# Changes to a nanobody at a helical site on a UPF0033 protein

A site that mixes nonpolar side chains with lysines poses a chemical problem: a binder must cover the greasy surface while leaving the charges paired or exposed to water. The target here, a UPF0033 domain-containing protein from Gammaproteobacteria, presented such a site, mostly on helices. All structures and binding outcomes described here were predicted by computation, not measured.

Target sequence: MEILDLRNLHCPMPILKTKQALQKMNEGEEITVVTTDPHSEIDFKAFLGKTSNQLMKFWVKDGEYFFIIKKING

Starting nanobody: QVQLVESGGGLAKPGGSLRLSCVATGTSIRRALLGWYRQAPGKDRELVAEITSDGTTDYADSVKGRFTISRDDAKNAVYLQMSDLKSEDTAVYYCNILALVYDSDDFDVKEYWGQGTRVTVSS

In silico complex, binder last:
Amino acid sequence: MEILDLRNLHCPMPILKTKQALQKMNEGEEITVVTTDPHSEIDFKAFLGKTSNQLMKFWVKDGEYFFIIKKING
Amino acid sequence: QVQLVESGGGLAKPGGSLRLSCVATGTSIRRALLGWYRQAPGKDRELVAEITSDGTTDYADSVKGRFTISRDDAKNAVYLQMSDLKSEDTAVYYCNILALVYDSDDFDVKEYWGQGTRVTVSS
């Protein structure tokens, strides 16, 4: 599991970079993504909802948005 | 519908320069993540350079200081200026576009690849 630091990137860059990362992952692997774009929660939930990948955990701390995503092959 | 047309490849001597171009039709690059990848014979495809919509760039260590990625959103084009070419730069170079696309009010991420342009560096 790796941490993907996407702070200071604006929509849609966090989504695009997360898709790149997920494409390189094997089924069952998890990645933690951190962003600062305030639209991130809505964007990531919408993006992941169109895939088989699973949002395992989401939280916000000090203006940073954290997502734990599990790769699931559809 | 979406097409990426690469050009500018060819034969170069060591120390030489080439400029690769990729023009997209059927989609806008304005908010896209743009990249150049290359694949040498017998090797995996690797990222060479990428540029975000706000102009932030990233380069493979092997090309830093020699290659420059740029974009021209008005021409819907991405470029790779290659300088101080070396034999290890010999590869097929591919343009890559990763974009957020709204189809029928749908939210999707699309990835597009060019067909590749060959670069050969030899004495």

Residues were numbered sequentially along each chain, not by an antibody scheme. Initially, the nanobody's CDR1 lay against target P12, M13, L16 and K17, and CDR2 met M13, K17 and Q20. CDR3 covered P12, L16, K19 and Q20 and extended to A46, F47 and K50. Each mutant was made from, and compared with, the best design so far, called the parent.

## CDR2 and CDR3 contacts

S53→F, in CDR2, was predicted to destabilize the complex. The serine had only grazed target M13, and the mutant could not be placed reliably on the target. A rigid ring may have been too bulky there. The parent was retained.

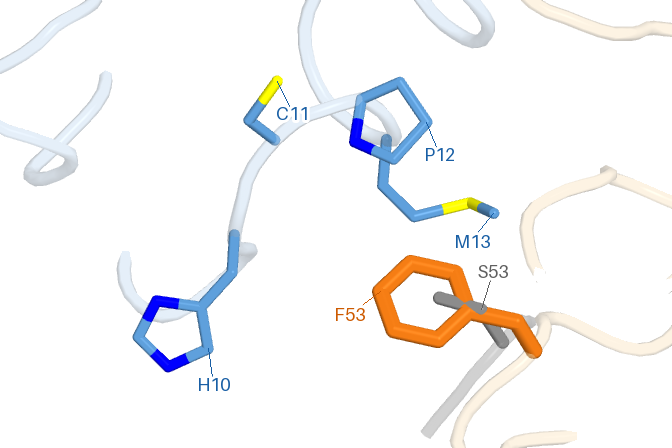
S53→F beside target H10, C11, P12 and M13, with the old side chain gray, the new one orange and target residues blue. Only one of the repeated predictions is pictured each time, with dashes for its possible hydrogen bonds; the text follows the consensus of the predictions, so the two can differ.

With D54→K in CDR2 and F107→Y in CDR3, predicted affinity fell. D54 had lightly touched target H10, while F107 had rested against A46, F47 and K50, with a backbone hydrogen bond to K50. No dependable pose emerged, and the charge reversal could not be separated from the added hydroxyl. Neither was kept.

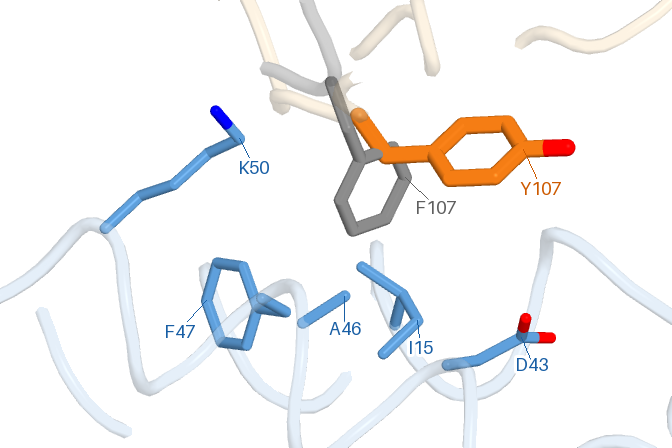
F107→Y, overlaid on the parent's pose, with target I15, D43, A46, F47 and K50.

The CDR3 pair L98→M and F107→W improved the modelled interface. Methionine kept the leucine's contacts with target L16 and Q20 and also reached K19, while tryptophan preserved those of the phenylalanine. A longer, flexible chain and a broader ring could each have covered more nonpolar surface, including the lysine stems, but their contributions were not separated. This mutant became the parent.

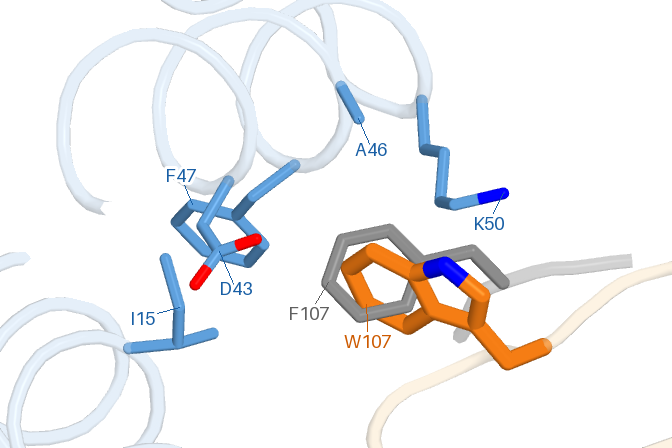
F107→W with target I15, D43, A46, F47 and K50.

## The surface around target L16, K17 and Q20

L33→W, in CDR1, was predicted to be strongly deleterious. The leucine had nestled against target M13, L16 and K17, whereas the mutant had no credible docked arrangement. The indole probably needed more room than the helix allowed, and leucine stayed.

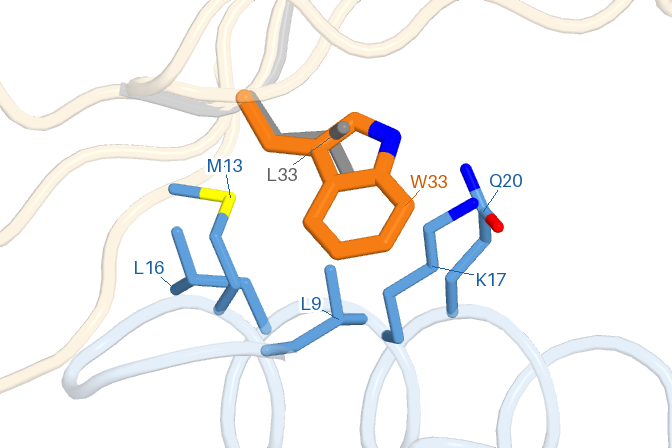
L33→W, overlaid on the parent's pose, with target L9, M13, L16, K17 and Q20.

Predicted affinity rose with E50→S in CDR2. The glutamate had formed a salt bridge with target K17 and a hydrogen bond with Q20, and serine only brushed them. However, the nanobody's L33 and framework residue L47 both gained contact with Q20. The smaller residue may have let the surfaces settle closer while avoiding the cost of stripping water from a carboxylate. S50 was carried forward.

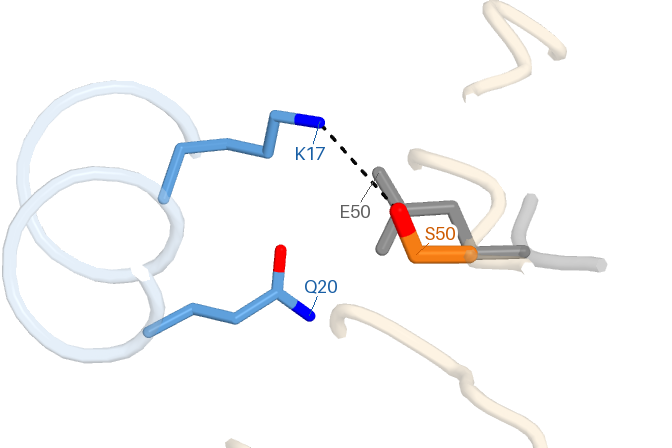
E50→S with target K17 and Q20.

Combining L33→E with D106→S in CDR3 was predicted to destabilize the complex severely, and the binding geometry became uncertain. One change put a charge where leucine had covered target M13, L16, K17 and Q20; the other removed the acid that paired with K50. Either could have been costly, and both were discarded.

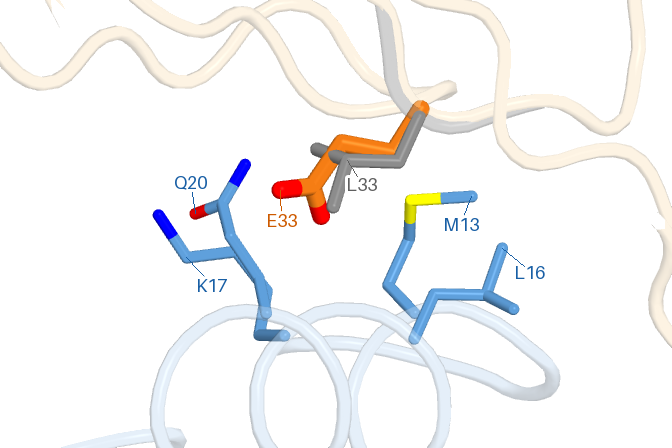
L33→E, overlaid on the parent's pose, with target M13, L16, K17 and Q20.

When L33→W was made in the S50 parent, the modelled interface deteriorated sharply. Again no reliable pose replaced the leucine's contacts. Shortening residue 50 had apparently not made room for tryptophan, so the parent stood.

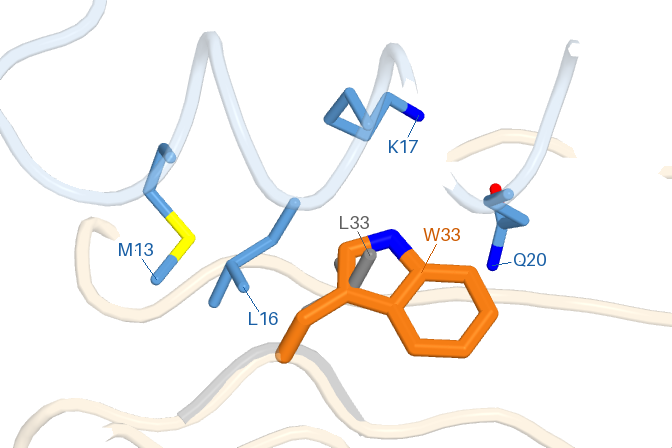
L33→W, overlaid on the pose of the S50 parent, with target M13, L16, K17 and Q20.

The reversion M98→L caused a large fall in predicted affinity and was rejected. Methionine had spanned target L16, K19 and Q20, and the mutant could not be docked with confidence. Leucine had been compatible with the starting pose, so its effect may have depended on the changes made since; the contacts did not explain its size.

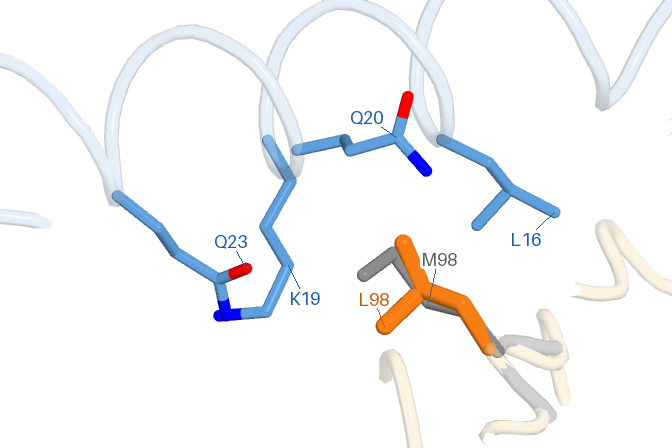
M98→L, overlaid on the parent's pose, with target L16, K19, Q20 and Q23.

R31→M in CDR1 together with M98→I was predicted to be neutral. Like the arginine, M31 skimmed target P12, M13 and L16, and it also brushed C11. I98 kept the contacts with L16, K19 and Q20, and the nanobody's W107 gained one with I15. Methionine was thus dispensable at 98 in this combination, arguing against a simple need for an unbranched chain. The parent was unchanged.

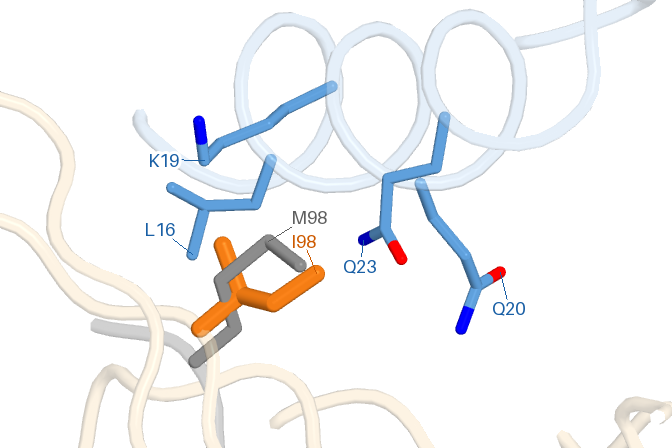
M98→I with target L16, K19, Q20 and Q23.

## Contacts near target M13 and F47

T52→Y in CDR2 with V109→I in CDR3 was predicted to be highly deleterious. T52 had lain against target M13 and K17, and V109 against L16, K19 and F47. The mutant gave no trustworthy pose. Both changes added bulk at existing contacts, so crowding was plausible at either, and neither was adopted.

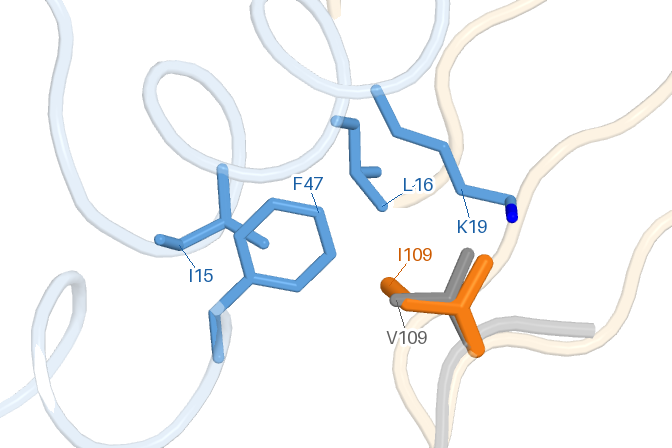
V109→I, overlaid on the parent's pose, with target I15, L16, K19 and F47.

W107→E left predicted affinity about the same. The ring's packing against target A46, F47 and K50 disappeared, while the backbone hydrogen bond to K50 survived. Attraction to the nearby lysine might have compensated, although no salt bridge was seen. The parent kept its tryptophan.

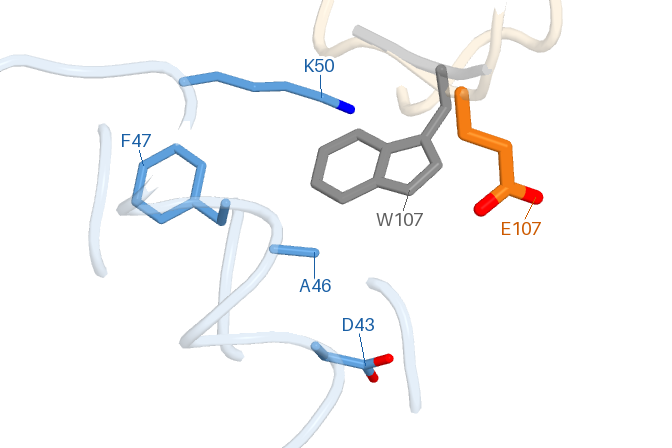
W107→E with target D43, A46, F47 and K50.

S53→N was predicted to stabilize the complex. Serine by now sat against target M13, and asparagine did likewise, so the contacts offered no clear explanation. A modestly larger polar group may have suited this spot better than the earlier phenylalanine. This mutant became the parent.

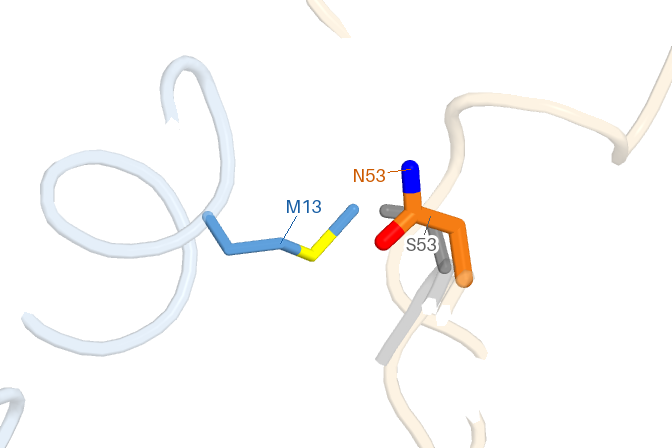
S53→N with target M13.

## CDR1 and the CDR3 packing positions

The predicted effect of R31→V was neutral. Both residues made only glancing contact with target P12, M13 and L16, suggesting that this position contributed little. A hydrogen bond that the parent made between S50 and target Q20 was lost without evident penalty. The change was not kept.

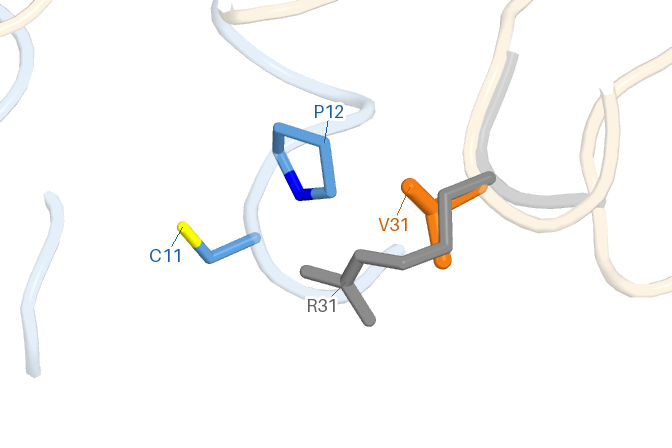
R31→V with target C11 and P12.

M98→P was predicted to destabilize the complex greatly, and no convincing pose was found. Proline could hardly match methionine's reach across target L16, K19 and Q20, and its ring may also have distorted the backbone at the base of CDR3. Methionine was retained.

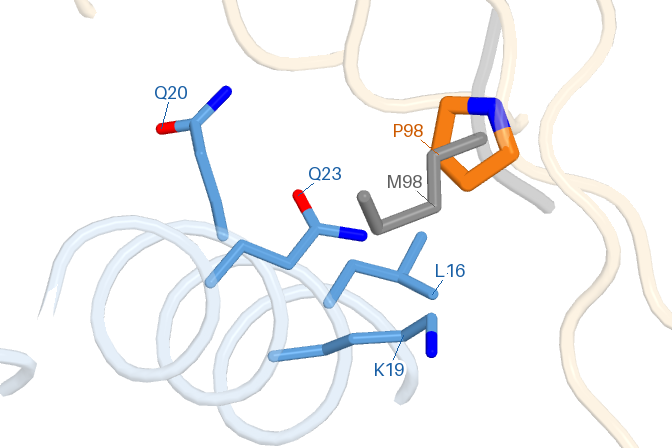
M98→P, overlaid on the parent's pose, with target L16, K19, Q20 and Q23.

The modelled interface deteriorated with R31→Y and W107→F. Tyrosine, like arginine, only skimmed target P12, M13 and L16. Phenylalanine kept A46, F47 and the backbone hydrogen bond but no longer packed against K50. Since glutamate had lost that packing without penalty, this alone was an incomplete explanation, and Y31 may have contributed. Both changes were dropped.

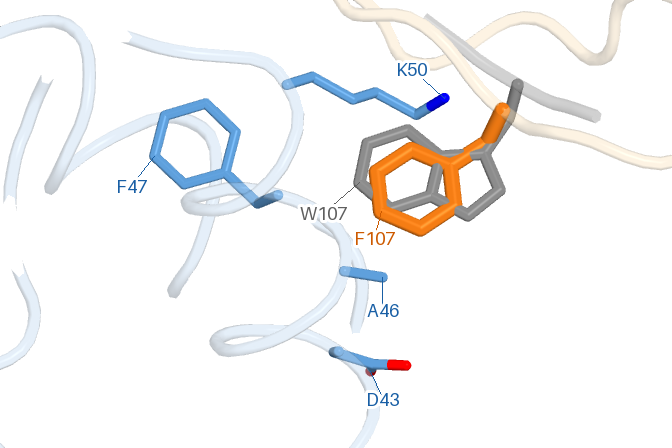
W107→F with target D43, A46, F47 and K50.

Predicted affinity fell steeply with N53→L and W107→D. Leucine still contacted target M13, but aspartate kept only the backbone hydrogen bond to K50. Elsewhere, the nanobody's R31 gained a hydrogen bond to the backbone of target C11, while S50 lost its bond to Q20 and E111 its contact with K19. The shorter acid, a nonpolar residue at 53, or both may have shifted the fit. The parent was retained.

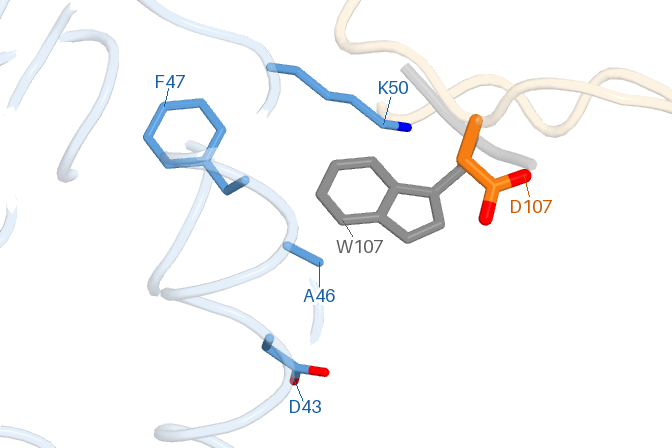
W107→D with target D43, A46, F47 and K50.

## The resulting interface

The best design carried E50→S, S53→N, L98→M and F107→W. Its predicted binding was far better than that of the starting nanobody, although the interface was modelled with only moderate confidence.

Final nanobody: QVQLVESGGGLAKPGGSLRLSCVATGTSIRRALLGWYRQAPGKDRELVASITNDGTTDYADSVKGRFTISRDDAKNAVYLQMSDLKSEDTAVYYCNIMALVYDSDDWDVKEYWGQGTRVTVSS

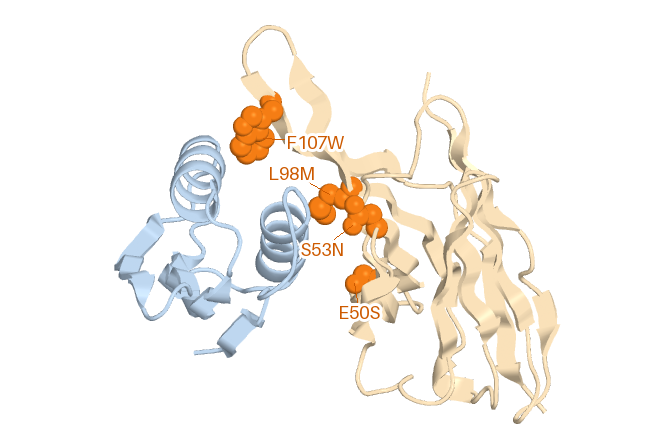
The final complex, with the target pale blue, the nanobody pale orange and side chains that differ from the start as orange spheres.

The predictions favored a nonpolar core over target L16 and its neighbors, formed by the nanobody's L33, M98 and V109, with L100 against P12. In CDR2 they favored serine over glutamate at 50, facing Q20, and asparagine at 53, beside T52 on M13. Polar partners completed the final model: nanobody D58 paired with target K17, D106 paired with K50, and E111 hydrogen-bonded to Q23, though none was tested alone. At 107, tryptophan covered A46, F47 and K50, but glutamate did about as well, and both kept the backbone hydrogen bond. Position 31 tolerated valine.

The predictions argued against tryptophan at 33, phenylalanine at 53, and proline or a return to leucine at 98. On the weaker evidence of paired changes, they also discouraged charge at 33, loss of the acid at 106, aspartate at 107, and extra bulk at 52 or 109.